Biochemist: The target is a bacterial HEAT repeat domain-containing protein, and the binder is a 66-residue miniprotein.
Target sequence: MIRYFCPSCWAEVSKTEKICPYCKESIEKWDEKSFVEKLISSLTHSERSIVYRACYILGERREKTAVELLIHLLNSTNDHFLKEEIVEALGKIGDERALPVLINELLNNPSFLVRGKAATALENFKGSKEVIEALKRAMGDCSRYVKESALKSLDKLRSR
Starting binder sequence: SIREELEKILKKGDFKEPVLKFVEKYKDKFSSQSISLVKEYLDNFGGKRSKSRAEKLIQILFGDKD

This is the structural model for those sequences.
Amino acid sequence: MIRYFCPSCWAEVSKTEKICPYCKESIEKWDEKSFVEKLISSLTHSERSIVYRACYILGERREKTAVELLIHLLNSTNDHFLKEEIVEALGKIGDERALPVLINELLNNPSFLVRGKAATALENFKGSKEVIEALKRAMGDCSRYVKESALKSLDKLRSR
Amino acid sequence: SIREELEKILKKGDFKEPVLKFVEKYKDKFSSQSISLVKEYLDNFGGKRSKSRAEKLIQILFGDKD
């Protein structure tokens, strides 16, 4: 099923919408190149919800061209829920450039929500010594959510 | 149970103020971090009824526990 998103606010819309019911902007002709470029540029948008939606869509599309900007945004934001979105997107993209920052978020982020998402994200990478060791250390986490996420990712990596 | 009380609150049309009262009522049952994350979430996303908001709030308050 093809999903359609408003290119101004990234809210999900129906194909037949001429005006976005959420942001009220007109919806112009769909162009795949313009769509991806607009997605990437939306990562620096001032409207928080637009940034969240852009992260989600970039992850679903596995857009490797967004990886460097997503890493930069992850390192510069104080928004724990945006960090969750970025970590999830980087996991779905699976580009090795994100591995150091995902391990750092897993081991050091003060939010158990971010640490748990980082543990889950690591299941999409090669089970290198670094990845396995980080997940094993995360099994000592004070958060049950993080421990369970780490165990699940370890089980997946070991079963391949 | 405390979780069941929250689940009833999350069925309201706008649950922001009821959730804030709930975390204050049970502040001894939750970590200061979990309470802070609930407040941050509601400030960022509001409290209009939605399945995804309800699931996130349950995760924040109960995801660290059995």
């Amino acid at each position: 099923m093809i999903r359609y998103f408003c290119p101004s606010c990234w809210a999900e819309v129906s194909k037949t919408e001429k005006i976005c019911p959420y942001c009220k902007e007109s919806i112009e002709k769909w162009d795949e190149k313009s769509f991806v470029e607009k997605l990437i540029s939306s990562l620096t948008h001032s409207e928080r919800s637009i940034v969240y939606r852009a992260c989600y869509i970039l992850g679903e599309r596995r857009e490797k061209t967004a990886v460097e900007l997503l890493i930069h945004l992850l390192n510069s934001t104080n928004d724990h829920f945006l960090k969750e979105e970025i970590v999830e997107a980087l996991g779905k993209i699976g580009d090795e450039r994100a591995l150091p920052v995902l391990i750092n978020e897993l081991l050091n982020n003060p939010s158990f929500l971010v640490r748990g998402k980082a543990a889950t994200a690591l299941e999409n990478f090669k089970g290198s010594k670094e990845v396995i060791e980080a997940l094993k250390r995360a099994m000592g986490d004070c958060s049950r959510y993080v421990k369970e996420s780490a165990l699940k990712s370890l089980d997946k990596l070991r079963s391949r | 149970s405390i979780r069941e009380e929250l689940e009833k609150i999350l069925k309201k049309g706008d649950f922001k103020e009821p959730v804030l009262k709930f975390v204050e009522k049970y502040k001894d049952k939750f970590s200061s971090q979990s309470i802070s994350l609930v407040k941050e979430y509601l400030d960022n996303f509001g409290g209009k009824r939605s399945k995804s908001r309800a699931e996130k709030l349950i995760q924040i308050l109960f995801g660290d526990k059995d």

Structural biologist: Everything we say about structure or binding here is a model's prediction, and none of it has been measured.

Biochemist: Then take the first step, Q to M at position 59, in the binder's helix 4. Is the Q59M variant a stronger or weaker binder than the parent sequence, meaning the best design so far?

Structural biologist: Neither; it is predicted to be about on par, so Q59 stays. In the parent, Q59 packs against the target's L113. M59 leans on the target's Y145 instead, and the binder's D66 loses its packing on R144. One greasy contact replaces another, which may be why little changes.

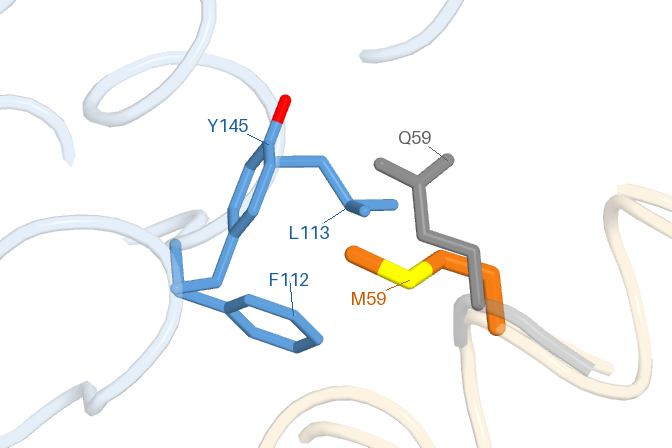
Close-up of the Q59M swap with target residues F112, L113 and Y145; the old side chain is gray, the new one orange and the target blue. Dashes in these pictures mark polar contacts in a single prediction; only those that persist from model to model count as bonds in the text.

Biochemist: The next step makes three swaps: Q to E at 33 and E to T at 40, both in helix 3, and I to L at 60 in helix 4. Do they reduce the binder's affinity for the target?

Structural biologist: Yes, predicted affinity falls sharply, and the parent sequence is kept. In the parent, Q33 hydrogen-bonds to the backbone of the target's P110, and I60 packs on F81 and L113. E40 hydrogen-bonds to H80, through both its backbone and its side chain, and rests on F81, despite sitting near the like-charged D79. The model finds no reliable placement for the variant. T40 is shorter and uncharged, so it probably can't replace E40's contacts, but the three swaps can't be separated.

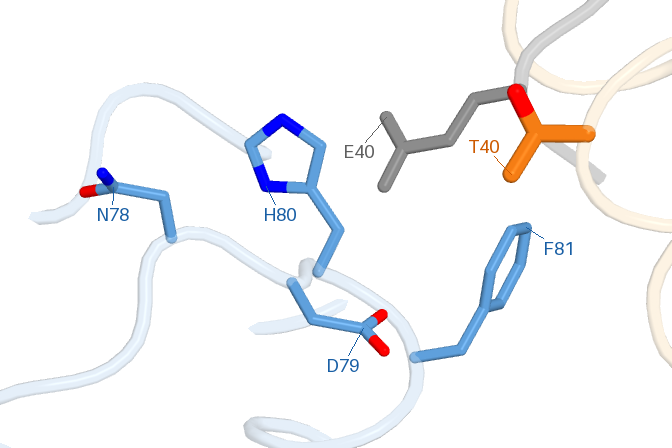
Close-up of the E40T swap with target residues N78, D79, H80 and F81.

Biochemist: Now L to R at 37 in helix 3, G to A at 63 in helix 4, and K to N at 65 in the loop after it. Does this leave the binder binding the target better or worse than the parent sequence?

Structural biologist: Much worse, by prediction, so none of the three is carried forward. L37 packs on the target's H80 and F81, while G63 and K65 make only slight contact, with F112 and Y145 and with R144. The variant's binding pose is uncertain. Putting a charge where a greasy side chain sat is a plausible cause, though this step doesn't isolate it.

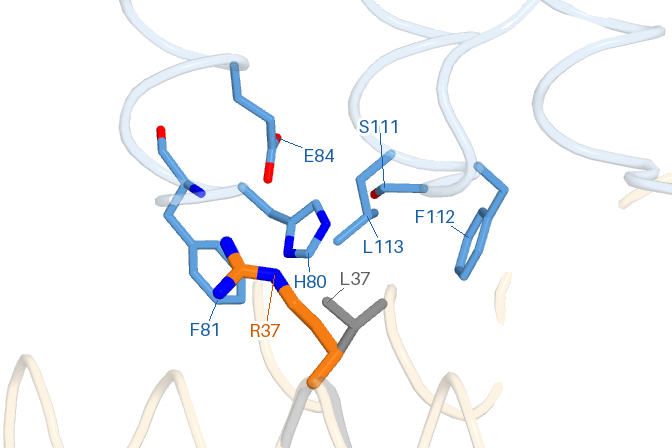
Close-up of the L37R swap, laid onto the earlier design's pose, with target residues H80, F81, E84, S111, F112 and L113.

Biochemist: F to W at position 45, in helix 3. Is that variant a stronger or weaker binder than the parent sequence?

Structural biologist: Far weaker, the model predicts, so F45 remains. It packs against two target aromatics, Y52 and F81. W45 is aromatic too, but larger, and the model can't place it with confidence. My inference is that there isn't room for the extra bulk.

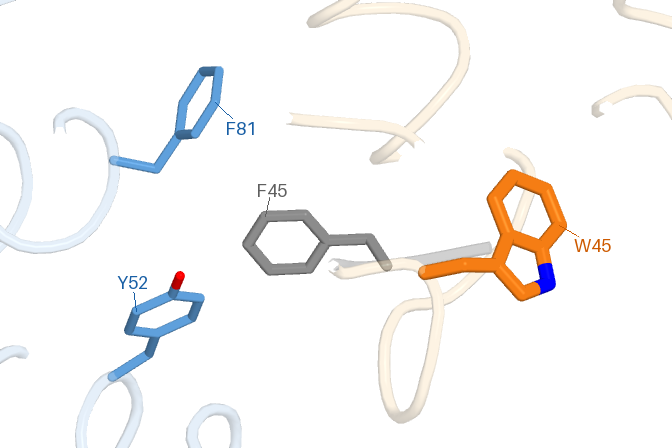
Close-up of the F45W swap with target residues Y52 and F81.

Biochemist: Back to position 37, this time L to G alone. Does it reduce affinity?

Structural biologist: Yes, affinity is predicted to decrease, and L37 stays. Glycine has no side chain to pack on the target's H80 and F81, which likely accounts for the loss. The complex is no longer predicted with confidence.

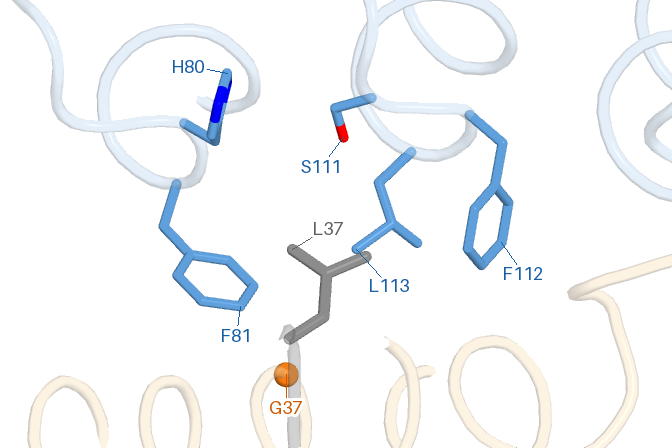
Close-up of the L37G swap with target residues H80, F81, S111, F112 and L113.

Biochemist: Position 59 again, Q to N. Is binding better or worse than with the parent sequence?

Structural biologist: Neither; predicted binding looks about equal, and Q59 is kept. N59 shifts from the target's L113 to Y145. Nearby, K56 now packs on L113, and the backbone of G63 hydrogen-bonds to S143 and Y145. Against that, Q33 loses its bond to P110, L37 its packing on F81, and E40 its closeness to D79. Gains and losses may roughly cancel.

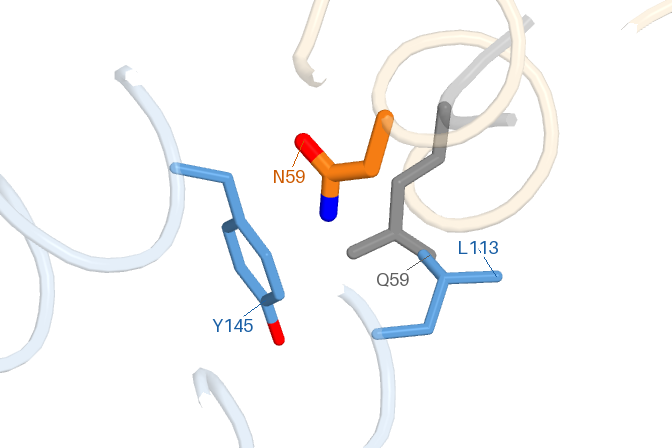
Close-up of the Q59N swap with target residues L113 and Y145.

Biochemist: S to L at position 34, in helix 3. Stronger or weaker than the parent sequence?

Structural biologist: Weaker, according to the prediction, so S34 stays. It only grazes the target's F112. A larger greasy residue might seem welcome beside a phenylalanine, yet the model loses its grip on the pose. Crowding is a reasonable guess.

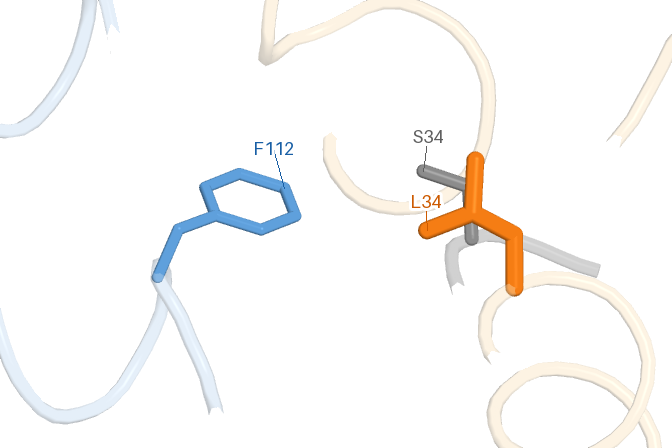
Close-up of the S34L swap with target residue F112.

Biochemist: The next step combines E to D at 40, Y to F at 41 and Q to M at 59. Does the trio reduce affinity?

Structural biologist: Yes, affinity is expected to drop, and all three are set aside. E40 bonds to the target's H80 and packs on F81, Y41 also packs on F81, and Q59 packs on L113. None of the new side chains gets a dependable placement. Q59M alone came out level, so suspicion falls on the other two, but this step can't divide the blame between them.

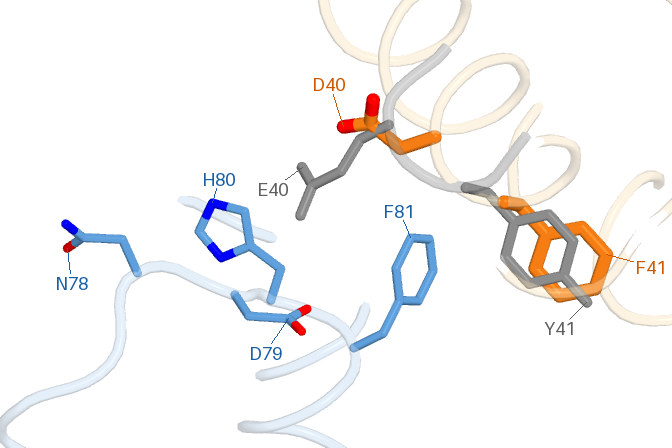
Close-up of the E40D and Y41F swaps with target residues N78, D79, H80 and F81.

Biochemist: Q to Y at position 33. Does the binder hold the target better or worse than the parent sequence does?

Structural biologist: Worse, in the model's view, so Q33 is retained. Its side chain hydrogen-bonds to the backbone of the target's P110. Tyrosine is much bulkier and may not fit there; its contacts can't be read reliably.

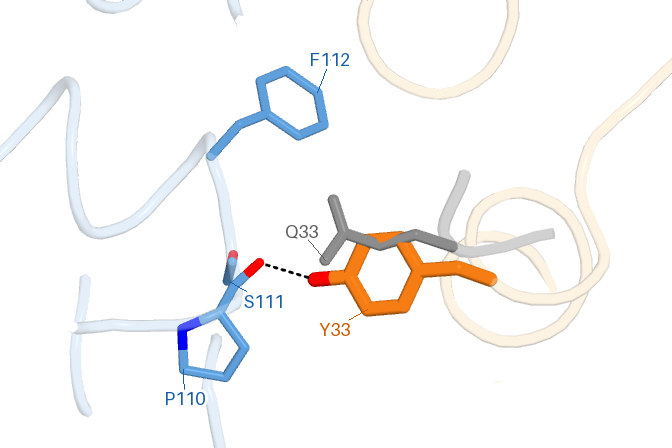
Close-up of the Q33Y swap with target residues P110, S111 and F112.

Biochemist: E to D at position 40, now on its own. Is it a stronger or weaker binder?

Structural biologist: Weaker, as predicted, and E40 stays. This isolates one swap from the earlier trio: it is enough to do harm alone. Aspartate keeps the negative charge but is shorter, so it probably reaches the target's H80 and F81 less well. The predicted pose is too unsure to show what it does instead.

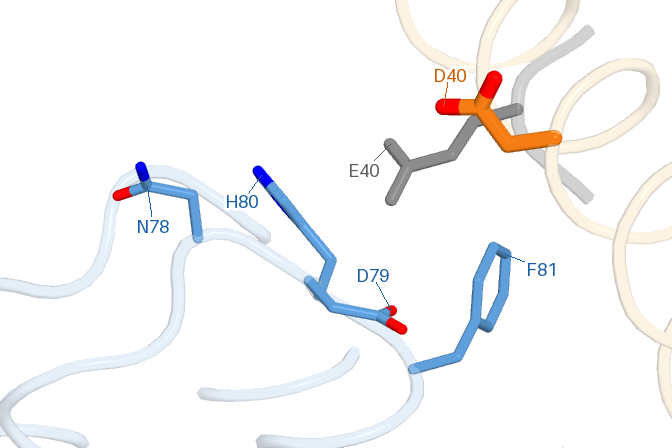
Close-up of the E40D swap with target residues N78, D79, H80 and F81.

Biochemist: D to S at position 64, in the loop after helix 4. Does that reduce affinity for the target?

Structural biologist: Yes, affinity is predicted to go down, so D64 is kept. It packs on the target's F112 and S143 and hydrogen-bonds to S143. Serine is polar too, but it lacks the negative charge, which may matter with R144 next door. The model gives no firm pose for it.

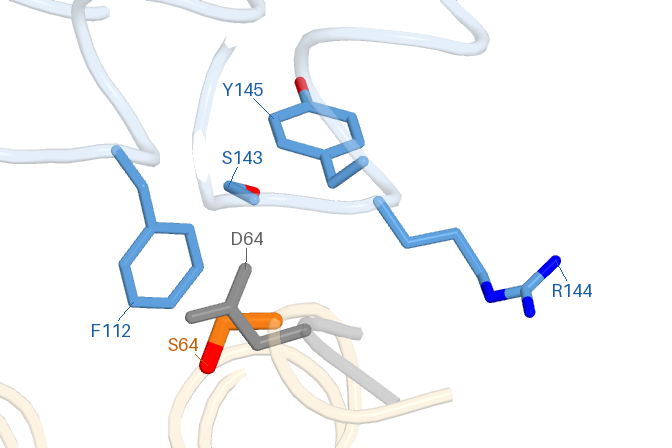
Close-up of the D64S swap with target residues F112, S143, R144 and Y145.

Biochemist: Y to I at position 41, in helix 3. Better or worse than the parent sequence?

Structural biologist: Much worse, the prediction says, and Y41 stays. Y41 packs on the target's F81. Isoleucine is greasy but not aromatic, so the loss of the ring is the likely problem. The binding pose becomes unreliable.

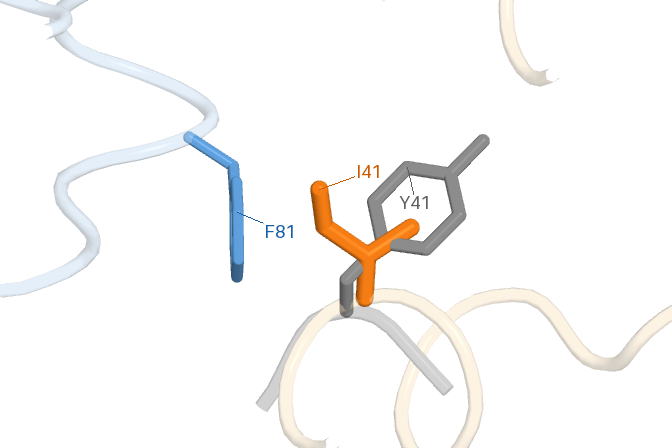
Close-up of the Y41I swap with target residue F81.

Biochemist: Position 64 once more, D to R. Is this variant stronger or weaker?

Structural biologist: Far weaker, by the model's estimate, so D64 holds its place. The swap reverses the charge close to the target's R144, and repulsion is a fair inference. Where R64 would settle is unclear.

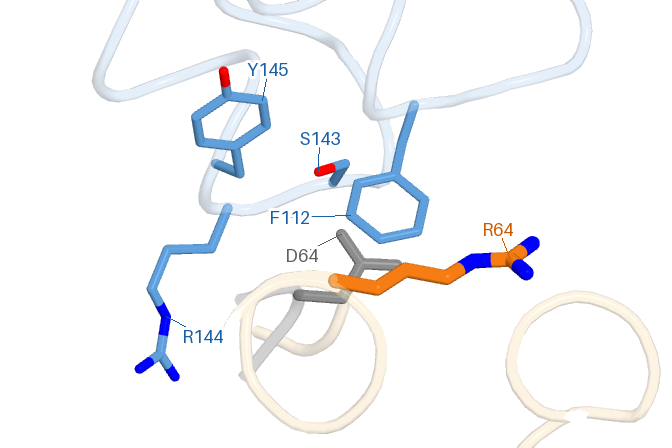
Close-up of the D64R swap with target residues F112, S143, R144 and Y145.

Biochemist: D to E at position 66, the binder's last residue. Does it reduce affinity?

Structural biologist: No, predicted affinity seems steady, and D66 is kept. D66 packs on the target's R144 and forms a salt bridge with it. In the variant, the contact is a hydrogen bond from E66's backbone to R144. The negative charge is preserved, which may help explain the even result.

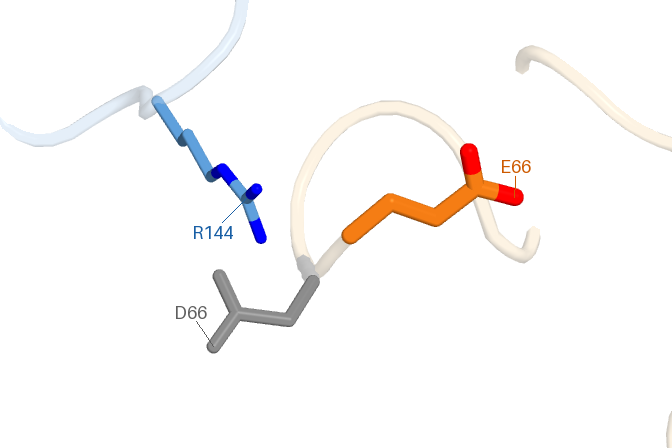
Close-up of the D66E swap with target residue R144.

Biochemist: Position 59 again, Q to I. Does the binder bind better or worse than the parent sequence?

Structural biologist: Better, according to the prediction, so I59 joins the parent sequence. It packs on the target's Y145 rather than L113. K56 gains packing on L113, and G63's backbone bonds to S143 and R144. Q33 loses its bond to P110, and E40 its bond to H80's backbone and its closeness to D79. Greasy I59 should suit Y145, but M59 touched Y145 too and only drew level, so the contacts don't fully explain the gain.

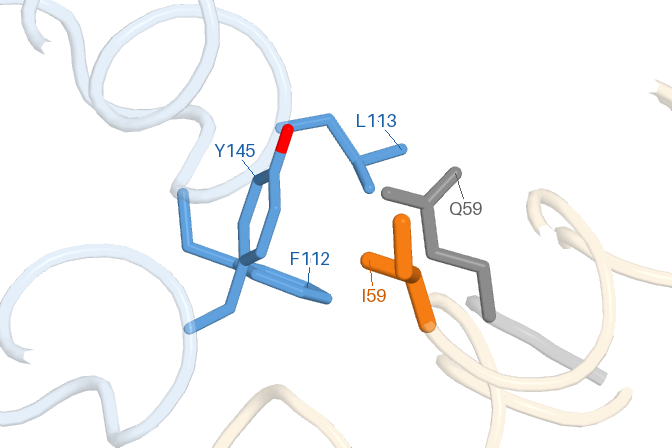
Close-up of the Q59I swap with target residues F112, L113 and Y145.

Biochemist: On that new parent, a step makes L to F at 6 in helix 1, I to E at 59, and G to D at 63. Stronger or weaker?

Structural biologist: Far weaker, the model predicts, and I59 stays along with L6 and G63. L6 has no steady contact with the target, I59 packs on Y145, and G63's backbone bonds to S143, R144 and Y145. The variant has no trustworthy pose. A charge in place of greasy I59 is a likely contributor, but the swaps came together.

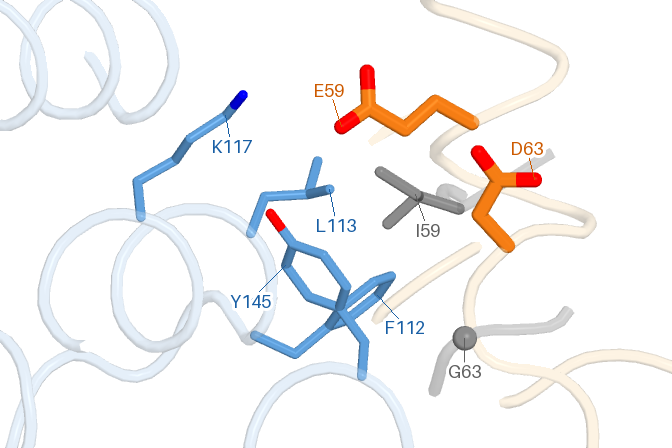
Close-up of the I59E and G63D swaps with target residues F112, L113, K117 and Y145.

Biochemist: V to A at position 38, in helix 3. Does it reduce affinity?

Structural biologist: No, affinity is predicted to increase, so A38 is carried forward with I59. Neither V38 nor A38 steadily touches the target. The changes are in its neighbors: Q33 and L37 now pack on the target's F112, and E40 hydrogen-bonds to H80. The smaller side chain may let the helix settle differently, but no direct contact explains the gain.

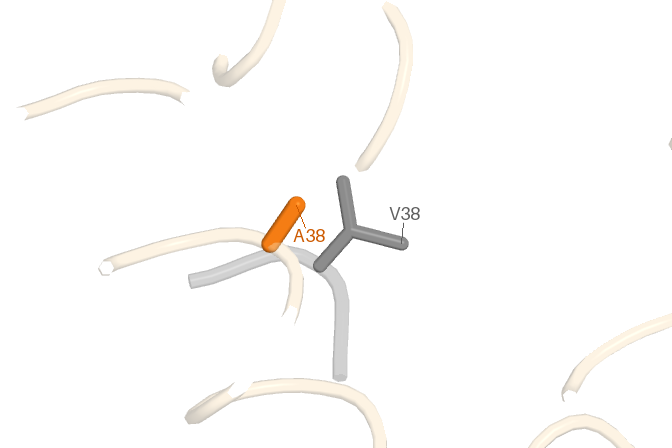
Close-up of the V38A swap, with no target residue close enough to be drawn.

Biochemist: Next, D to S at 28 in helix 2, N to R at 44 in helix 3, and R to K at 53 in helix 4. Is binding better or worse than with the parent sequence?

Structural biologist: Better, by prediction, and all three are kept. Positions 28 and 53 make no steady contact before or after. N44 hydrogen-bonds to the target's R48. R44 forms a salt bridge with D79, bonds to Y52 and packs on F81, though it sits near the like-charged R48. The new salt bridge plausibly helps, but no variant tests R44 alone.

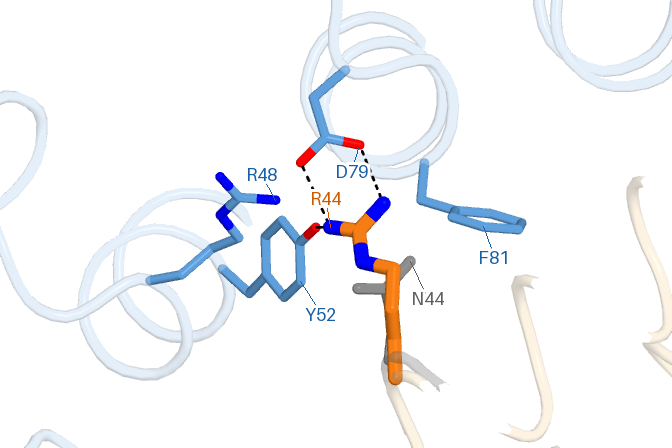
Close-up of the N44R swap with target residues R48, Y52, D79 and F81.

Biochemist: So which design ends up best?

Structural biologist: This one, carrying Q59I, V38A, D28S, N44R and R53K, and predicted to bind far better than the starting design.
Final binder sequence: SIREELEKILKKGDFKEPVLKFVEKYKSKFSSQSISLAKEYLDRFGGKRSKSKAEKLIIILFGDKD

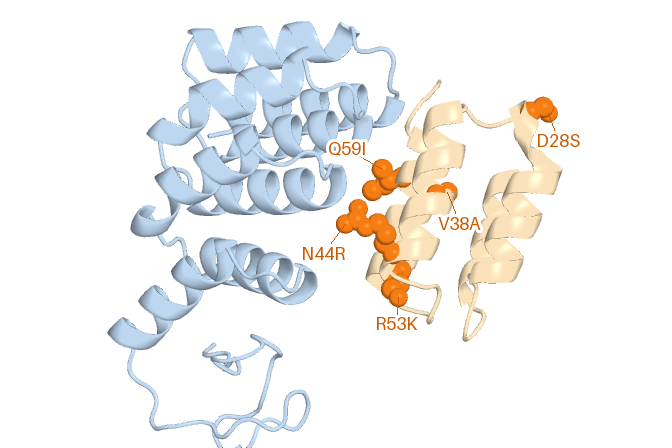
The whole final complex, with the target pale blue, the binder pale orange, and the side chains that differ from the start shown as orange spheres.

Biochemist: What does this target want from a binder?

Structural biologist: The predictions favor a helix 3 that covers the target's F81 and its surroundings. Position 37 wants a greasy side chain: leucine beats glycine, and arginine failed, though in company. Position 41 favors tyrosine over isoleucine, and 45 favors phenylalanine over the larger tryptophan. Position 40 wants glutamate's full length as well as its charge. At 44, arginine looks promising beside D79, with the doubt that it arrived with two other swaps.

Biochemist: And around the rest of the site?

Structural biologist: Position 59, facing Y145, tolerates several side chains, and isoleucine is predicted best; glutamate there was part of a failed trio. Near R144 and K147, the predictions favor negative charge: aspartate at 64, and aspartate or glutamate at 66. What to avoid is positive charge at 64 and added bulk at 33, 34 or 45. Position 38 is a reminder that a residue can matter without touching the target.